Nanobody substitutions against a bacterial STAS/SEC14 domain protein

The chemical problem at this site was to cover aromatic and aliphatic surface while accommodating the charged groups around it. The target, a STAS/SEC14 domain-containing protein from a Betaproteobacteria bacterium, presented a loop carrying phenylalanine and lysine beside a helical face with alanine, tyrosine and several glutamates. The binder was a 112-residue nanobody (VHH). Every structure and binding outcome here was computed, and none was measured.

Target sequence: MRYKFTMIHDCLRAELVGRESVDETQEFIRAVAAQAQKTRCPRILVWVRRSRPIFKVEQYRISEYFKQLAANREVRVALLADSEEVRAAHEYIEVLARQQGANVRAFREEPPALEWLKAPVLQSQEKR

Starting nanobody: EVQLVESGGGLVQAGGSLRLSCVASGITVENEPLAWYRQPPGNERDWVATIVLDHIFYADSVKGRFTVSRDNAKNTLYLQMNSLEPEDTATYYCWDNDRDIWGQGTLVTVSS

The predicted pose of the binder on its target:
């Protein structure tokens, strides 16, 4: 597993490559949280490449991260994948996030993800 | 020991239907994220569908034609395949996502 961070279009882009395990997922999430805090960027784009799908998301304590995100409604996380099966795992994460009030969404392509990340929070109601 | 055993494959005409079974032992299908994959002749395995608890996800190529279900009493995962096309010809595998365990596969051949 490797990951890197870049700033693009006022978003923190976190690229994850070769993630295979729950432990690697937890390491990556902690790294993203630390980098977002360091940069003070509330717009996070996660791009998962060449990685194993993980559907049993409770194994990496996803609800703890959703509670943190729900406490700060300005923070948004967009999830991209390079395969259908990983995108399906992201869609499952989006369902769980919605249930807990966390701003996490799955996308097929980067341009709509960036558009959503940069949309004003108070004006998100206009996009219904 | 965990085992997945697929059955129900065979020869079917285009437009036909077939139901595959995956009998599990050593795990409980109700609680495990399980998936169907298929390997067309001479190609790599392709993802077909995944079930996790009460959520089911499908590849775009099979949406509306294939349905995943399970029978918890028989510890069995099903794949109902309708409106079959020659492109659905493949060996179908059941996969335990968390354990990275595959069944032996069952061959489906769809003739025109």
């Amino acid at each position: 597993m490797r990951y890197k961070f870049t700033m693009i279009h006022d978003c923190l882009r976190a690229e994850l490559v070769g993630r295979e395990s729950v432990d690697e997922t937890q390491e990556f999430i902690r790294a993203v949280a630390a980098q977002a805090q360091k940069t003070r960027c509330p717009r996070i784009l996660v791009w998962v490449r060449r990685s194993r799908p993980i559907f049993k998301v409770e194994q990496y304590r996803i609800s703890e991260y959703f509670k943190q995100l729900a406490a700060n409604r300005e923070v948004r996380v967009a999830l991209l994948a390079d395969s259908e099966e990983v995108r399906a795992a992201h869609e499952y994460i989006e369902v769980l996030a919605r249930q807990q009030g966390a701003n996490v969404r799955a996308f097929r392509e980067e341009p709509p993800a960036l558009e959503w990340l940069k949309a004003p929070v108070l004006q998100s109601q206009e996009k219904r | 020991e965990v085992q997945l055993v697929e059955s129900g494959g065979g020869l079917v005409q285009a437009g036909g239907s077939l139901r595959l079974s995956c009998v599990a032992s050593g795990i409980t299908v109700e609680n495990e994220p399980l998936a169907w994959y298929r390997q067309p002749p001479g190609n790599e395995r392709d993802w077909v569908a995944t079930i996790v608890l009460d959520h089911i996800f499908y590849a775009d190529s099979v949406k509306g034609r294939f349905t995943v279900s399970r029978d918890n009493a028989k510890n069995t995962l099903y794949l109902q395949m309708n409106s079959l096309e020659p492109e659905d010809t493949a060996t179908y595998y059941c996969w335990d996502n968390d354990r990275d365990i595959w069944g032996q596969g069952t061959l489906v051949t769809v003739s025109s």

Numbering is sequential along each chain, without an antibody scheme. In the starting model, the binder's CDR2 residues Thr50, Val52, His55 and Phe57 lay across the target's Phe55, Ala88, Glu91 and Tyr92. CDR1 and CDR3 met the target loop from Arg52 to Lys56, and the framework reached the target's Glu84, Glu85, Ala88 and Arg108. Each mutant was made from the best design so far and compared with it.

1. The p.Phe57Thr change in CDR2 was predicted to hurt binding badly. The binder's phenylalanine had packed against Ala88, Glu91 and Tyr92 on the target helix. With threonine, no reliable bound arrangement emerged, so there were no new contacts to inspect. A short, branched, polar side chain presumably could not replace the broad face of the ring.

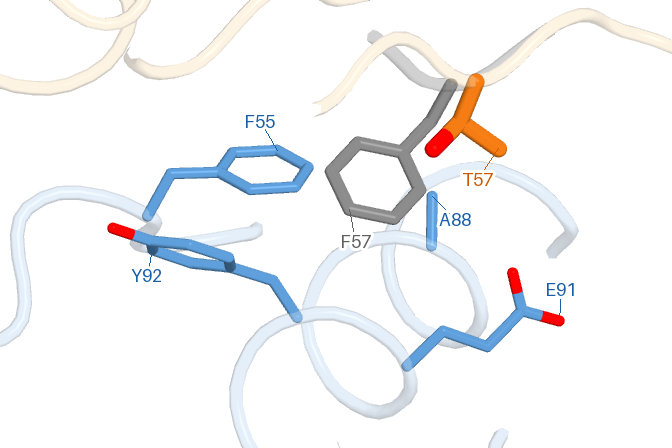
The p.Phe57Thr site with target Phe55, Ala88, Glu91 and Tyr92, showing the old side chain in gray, the new one in orange and target residues in blue. In every panel, a dashed line is a polar contact in that particular model; the text follows the consensus of the predictions, so the two can differ.

2. What p.Pro33Tyr in CDR1 did to predicted binding was weaken it. Proline had rested against the target's Phe55 and Lys56. Tyrosine kept both contacts and added a hydrogen bond to the target's Glu58, so the contacts alone did not explain the loss. The ring may have been too bulky this close to the target loop.

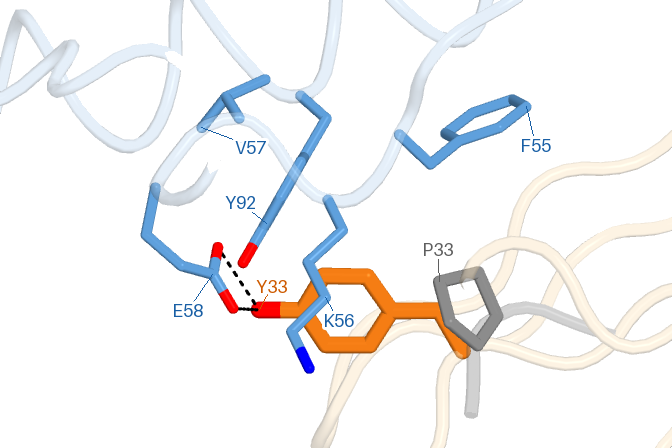
The p.Pro33Tyr substitution with target Phe55, Lys56, Glu58 and Tyr92.

3. Relative to the best design so far, p.Phe57Tyr was likely neutral for predicted binding. Tyrosine still lay against the target's Ala88 and Tyr92, although the Glu91 contact dropped out. Keeping the aromatic ring seemed to be enough, and the hydroxyl brought no evident benefit. Phenylalanine stayed.

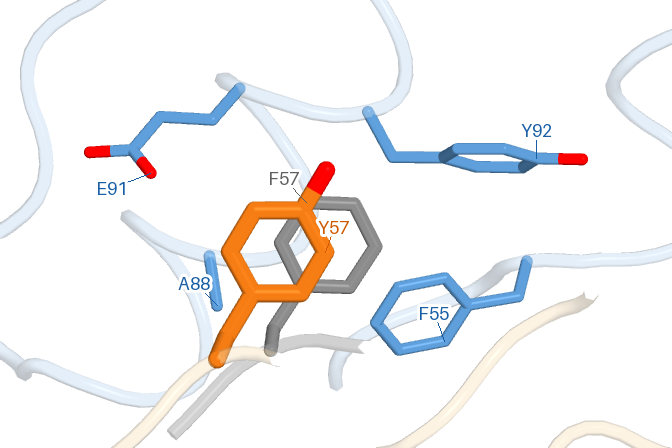
The p.Phe57Tyr substitution with target Phe55, Ala88, Glu91 and Tyr92.

4. Predicted binding after p.Phe57Ser was, tentatively, reduced. Serine only grazed the target's Ala88 and reached neither Glu91 nor Tyr92, probably leaving bare the surface that the ring had covered. The contacts did not reveal why it fared less badly than threonine.

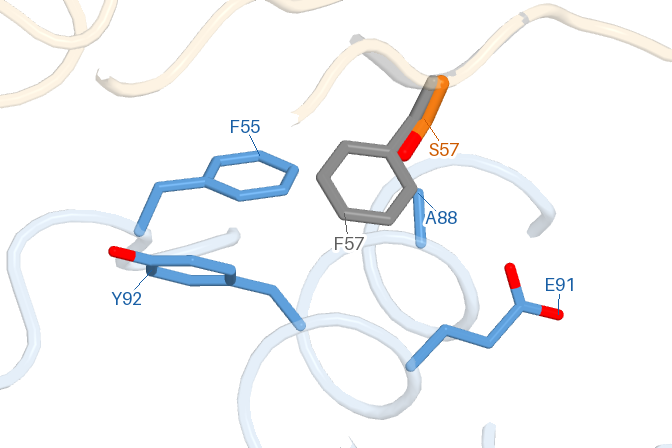
The p.Phe57Ser substitution with target Ala88, Glu91 and Tyr92.

5. The p.Phe57Leu change was predicted to hurt binding. Leucine kept the target's Ala88 and Tyr92, lost Glu91 and picked up Phe55, which the binder's Asn97 now touched too. Since tyrosine had lost Glu91 without penalty, the likelier cause was shape: a branched aliphatic group was a poor stand-in for a flat ring, despite being hydrophobic.

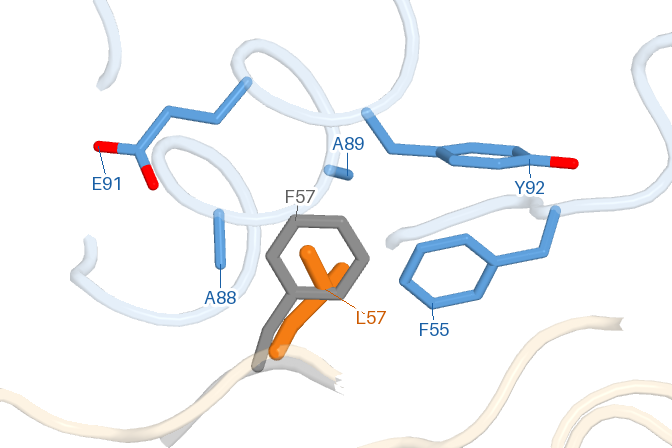
The p.Phe57Leu substitution with target Phe55, Ala88, Glu91 and Tyr92.

6. What p.Phe57Glu did to modelled binding was weaken it severely. The ring's contacts with the target helix gave way to a complex that could not be placed with confidence. Plausibly, glutamate both removed the aromatic surface and brought a negative charge close to the target's Glu91.

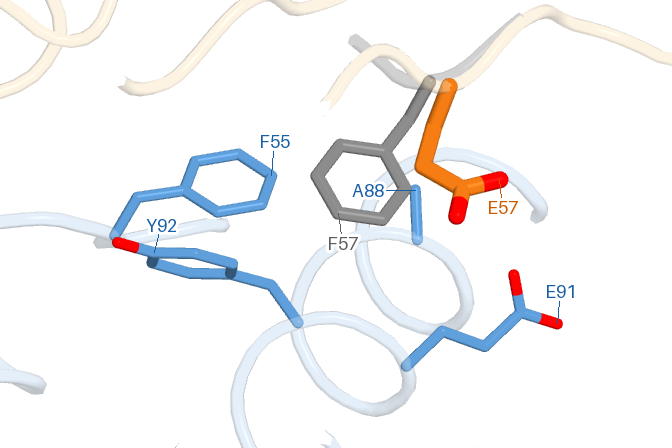
The p.Phe57Glu substitution with target Ala88, Glu91 and Tyr92.

7. In CDR2, p.Val52Glu was likely very detrimental to predicted binding, compared with the best design so far. Valine had touched both Phe55 and Tyr92 of the target, and the mutant gave no dependable docked structure. A carboxylate between those rings would have to shed water with little in return, which probably accounted for the loss.

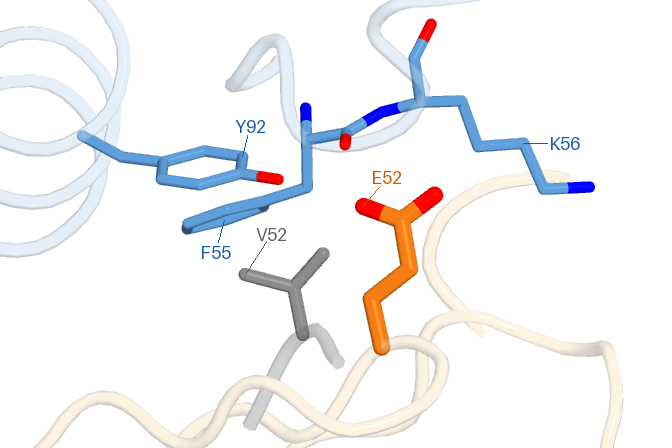
The p.Val52Glu substitution with target Phe55, Lys56 and Tyr92.

8. Predicted binding after p.Thr50Val in CDR2 was, tentatively, improved. Both residues packed on the target's Phe55, but valine has a methyl where threonine has a hydroxyl, which probably suited the ring better at almost the same size. In CDR3, the binder's Asn97 also gained contact with that ring, and Asp98 gained a hydrogen bond to the target's Gln59. Val50 was carried forward.

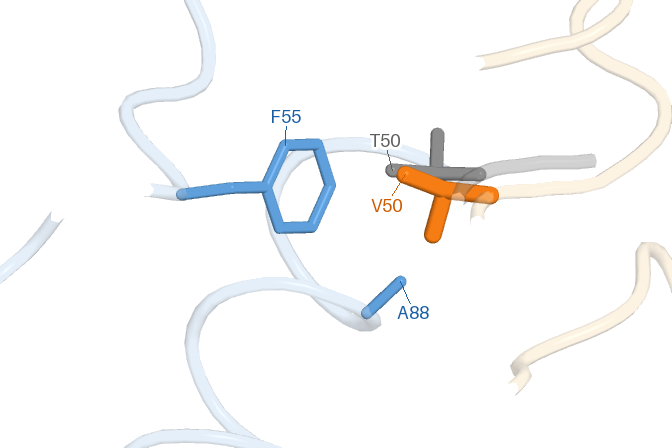
The p.Thr50Val substitution with target Phe55 and Ala88.

9. The p.Val50Met change was predicted to hurt binding considerably. Methionine still met the target's Phe55, but the binder's Pro33 lost its contact with that ring, and its Glu32 lost a salt bridge to the target's Lys56. The longer side chain may have overfilled the space and shifted CDR1, suggesting that size mattered here as well as hydrophobicity.

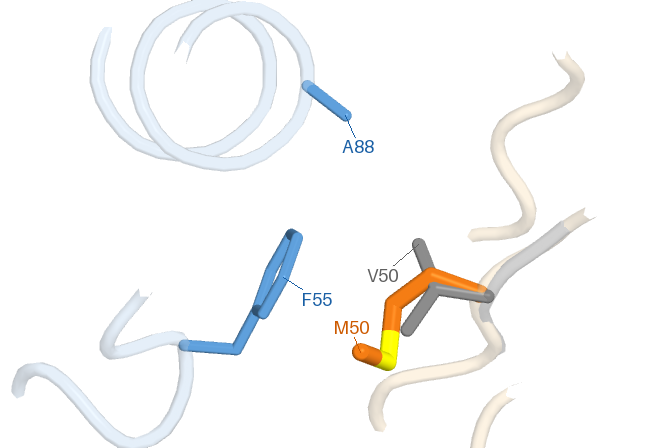
The p.Val50Met substitution with target Phe55 and Ala88.

10. What p.Asn97Ser in CDR3 did to predicted binding was weaken it sharply. Asparagine had hydrogen-bonded to the backbone of the target's Pro53 and Phe55 and packed against Phe55. Serine retained only the main-chain hydrogen bond to the target's Arg52, and the binder's Asp98 lost its bond to Gln59. The shorter hydroxyl side chain apparently could not reproduce the amide's hold on the loop.

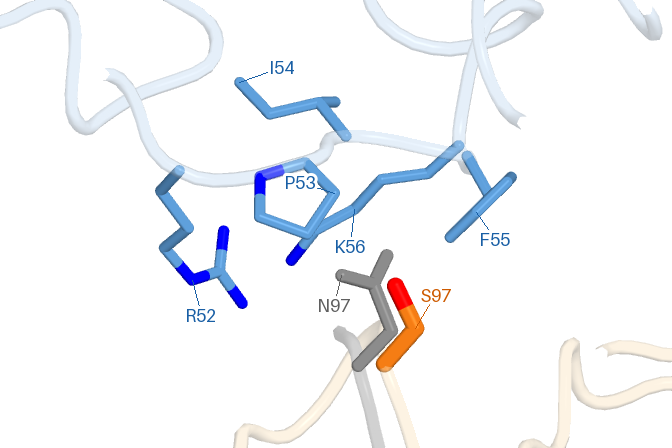
The p.Asn97Ser substitution with target Arg52, Pro53, Phe55 and Lys56.

11. Against the best design so far, p.Leu53Glu in CDR2 was likely beneficial for predicted binding. Leucine had only brushed the target's Tyr92, and glutamate did the same, so the contacts offered no explanation. A peripheral position may simply have accommodated a well-hydrated side chain more comfortably. Glu53 joined Val50 in the design.

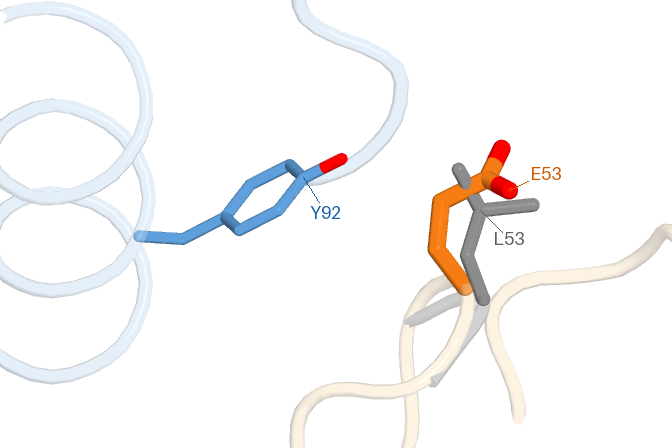
The p.Leu53Glu substitution with target Tyr92.

12. Predicted binding after p.Phe57Arg was, tentatively, much reduced. Arginine formed a salt bridge with the target's Glu91 and kept Ala88, but gave up Tyr92. Elsewhere, the binder's Glu32 lost its salt bridge to Lys56, Pro33 came off the target's Phe55, and Glu53 approached the target's like-charged Glu58. Complementary charge seemed a poor exchange for aromatic packing.

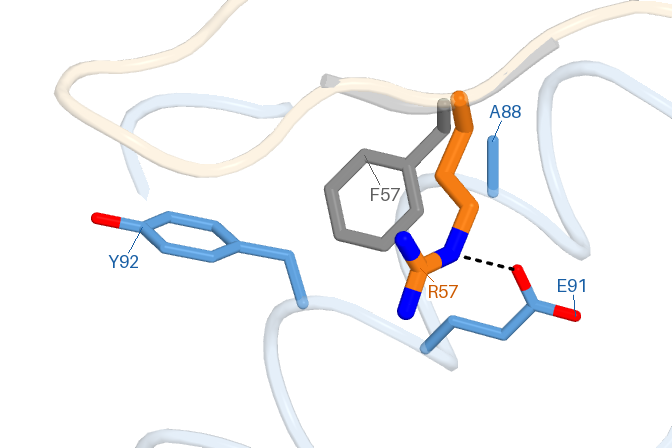
The p.Phe57Arg substitution with target Ala88, Glu91 and Tyr92.

13. The p.Asp98Asn change in CDR3 was predicted to be neutral for binding. Asparagine kept the packing on the target's Lys56 and the hydrogen bond to Gln59, but could not form aspartate's salt bridge. The binder's Glu32 lost its bridge to Lys56 as well, and Glu53 drew near the target's Glu58. Ion pairing with this lysine therefore appeared to contribute little. Asp98 was retained.

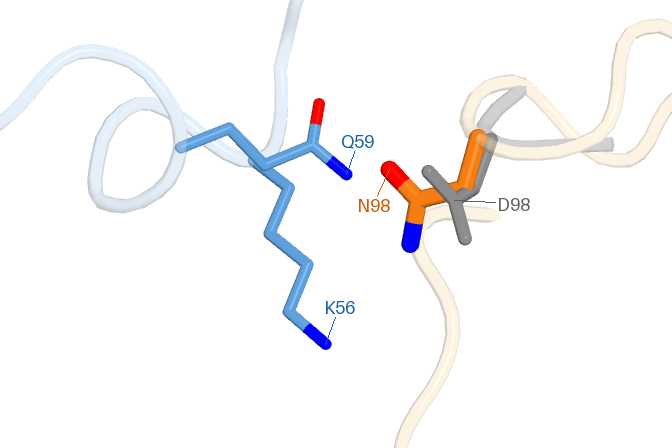
The p.Asp98Asn substitution with target Lys56 and Gln59.

14. What p.Pro33Ala in CDR1 did to predicted binding was strengthen it. Alanine kept proline's contact with the target's Lys56 but not with Phe55, and the binder's Asn31 gained a backbone hydrogen bond to Lys56. The gain came despite loss of the Glu32 salt bridge and the approach of the binder's Glu53 to the target's Glu58. A smaller, less constrained residue may have let CDR1 settle against the loop, consistent with tyrosine's poor showing. Ala33 was carried forward.

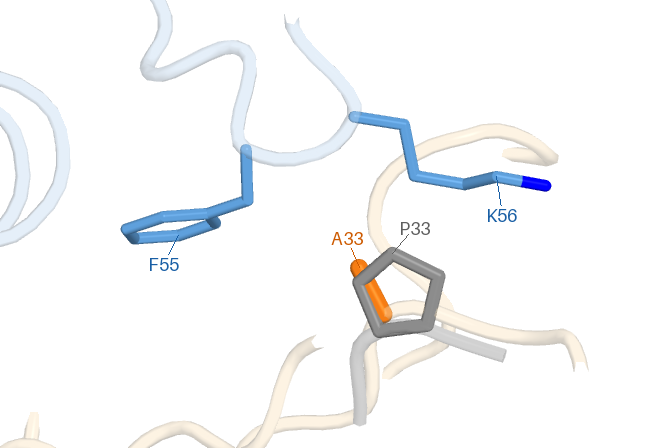
The p.Pro33Ala substitution with target Phe55 and Lys56.

15. The reversion p.Val50Thr was likely detrimental to predicted binding, relative to the best design so far. Threonine still touched the target's Phe55, and the binder's Phe57 now did too. However, the binder's Asn97 lost its packing on that ring and Asp98 its hydrogen bond to Gln59, the very contacts that had arrived with valine. This supported a preference for a compact nonpolar residue here.

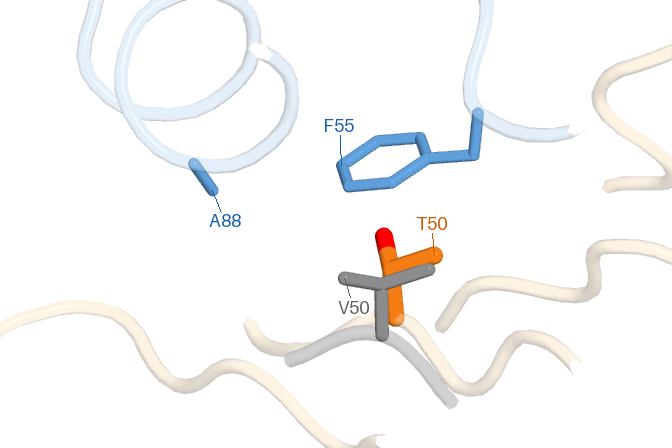
The p.Val50Thr substitution with target Phe55 and Ala88.

16. Predicted binding after p.His55Leu in CDR2 was, tentatively, reduced. Histidine had packed on the target's Tyr92. Leucine touched both Tyr92 and Val95, and the binder's Glu53 moved away from Glu58 and hydrogen-bonded to Tyr92. Against that, the binder's Ala33 lost the target's Lys56 and Asp98 lost Gln59. Replacing the flat ring may have shifted the binder at the expense of its loop contacts.

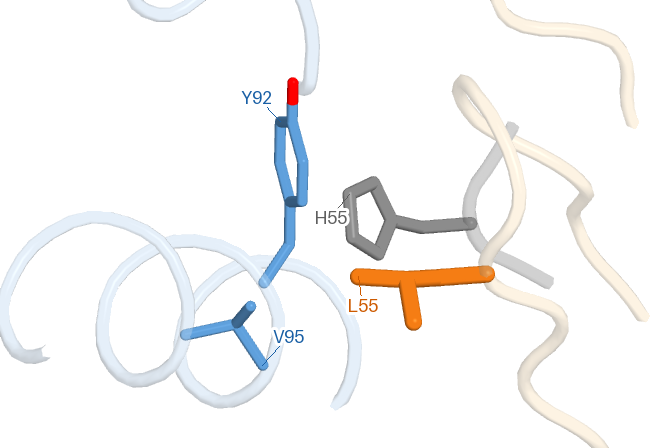
The p.His55Leu substitution with target Tyr92 and Val95.

17. The p.His55Tyr change was predicted to leave binding about the same. Tyrosine preserved the packing on the target's Tyr92, reached Val95 and hydrogen-bonded to Gln99. The additions brought no clear gain, but a ring again seemed better tolerated than leucine. Histidine stayed.

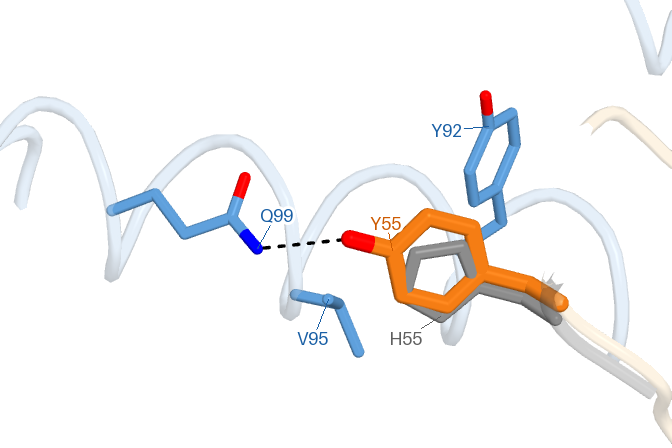
The p.His55Tyr substitution with target Tyr92, Val95 and Gln99.

18. What p.Glu53Gly did to predicted binding was weaken it. Glycine removed the like-charge pairing with the target's Glu58 and made no lasting contact of its own, while the binder's Ala33 lost its packing on Lys56. Relief of repulsion should have helped, so the cause may have been indirect, perhaps a more flexible CDR2. Glutamate was kept.

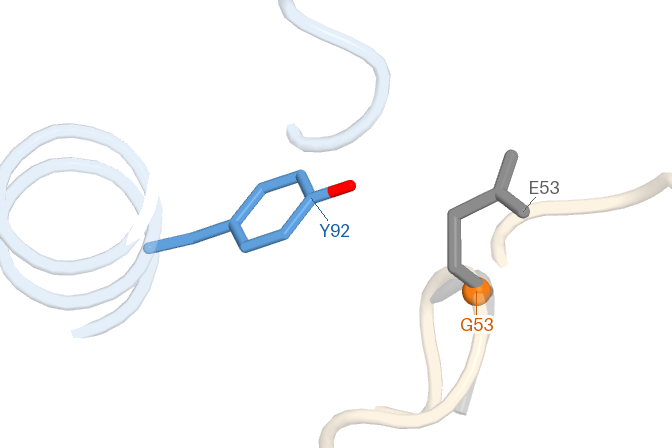
The p.Glu53Gly substitution with target Tyr92.

The best design overall was mutant 14, carrying p.Pro33Ala/p.Thr50Val/p.Leu53Glu. It was predicted to bind far better than the starting nanobody, with a confidently modelled interface.

Final nanobody: EVQLVESGGGLVQAGGSLRLSCVASGITVENEALAWYRQPPGNERDWVAVIVEDHIFYADSVKGRFTVSRDNAKNTLYLQMNSLEPEDTATYYCWDNDRDIWGQGTLVTVSS

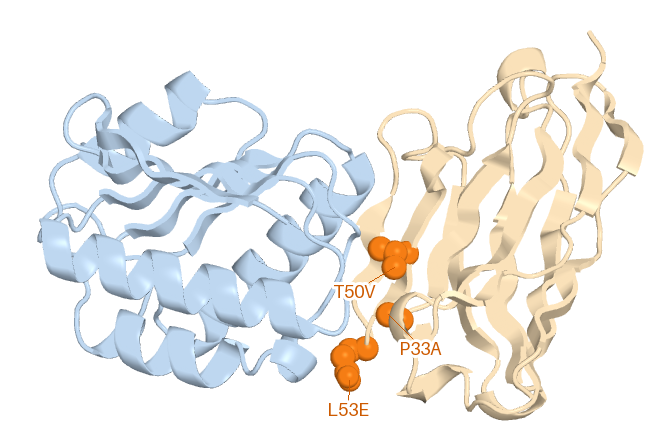
The final complex, with the target in pale blue, the binder in pale orange and the side chains changed by p.Pro33Ala/p.Thr50Val/p.Leu53Glu as orange spheres.

For this target, the predictions favored close nonpolar packing around its Phe55, Ala88 and Tyr92. On the binder, that meant an aromatic ring at position 57 (phenylalanine or tyrosine), compact valines at 50 and 52, and histidine or tyrosine at 55. Along the target loop, they favored the amide of Asn97 for backbone hydrogen bonds and a small alanine at 33, while 98 accepted aspartate or asparagine. Glutamate was preferred at peripheral position 53, for reasons that remained unclear. The binder's Trp47 and Trp95 also packed on the target, and its Asp60 paired with the target's Arg108, but none was varied.

The predictions disfavored charge at binder positions 52 and 57, non-aromatic residues at 55 and 57, extra bulk at 33 and 50, a hydroxyl at 50, serine at 97 and glycine at 53. Salt bridges to the target's Lys56 appeared dispensable, and a new salt bridge or hydrogen bond was not enough to improve predicted binding when the side chain otherwise fitted poorly.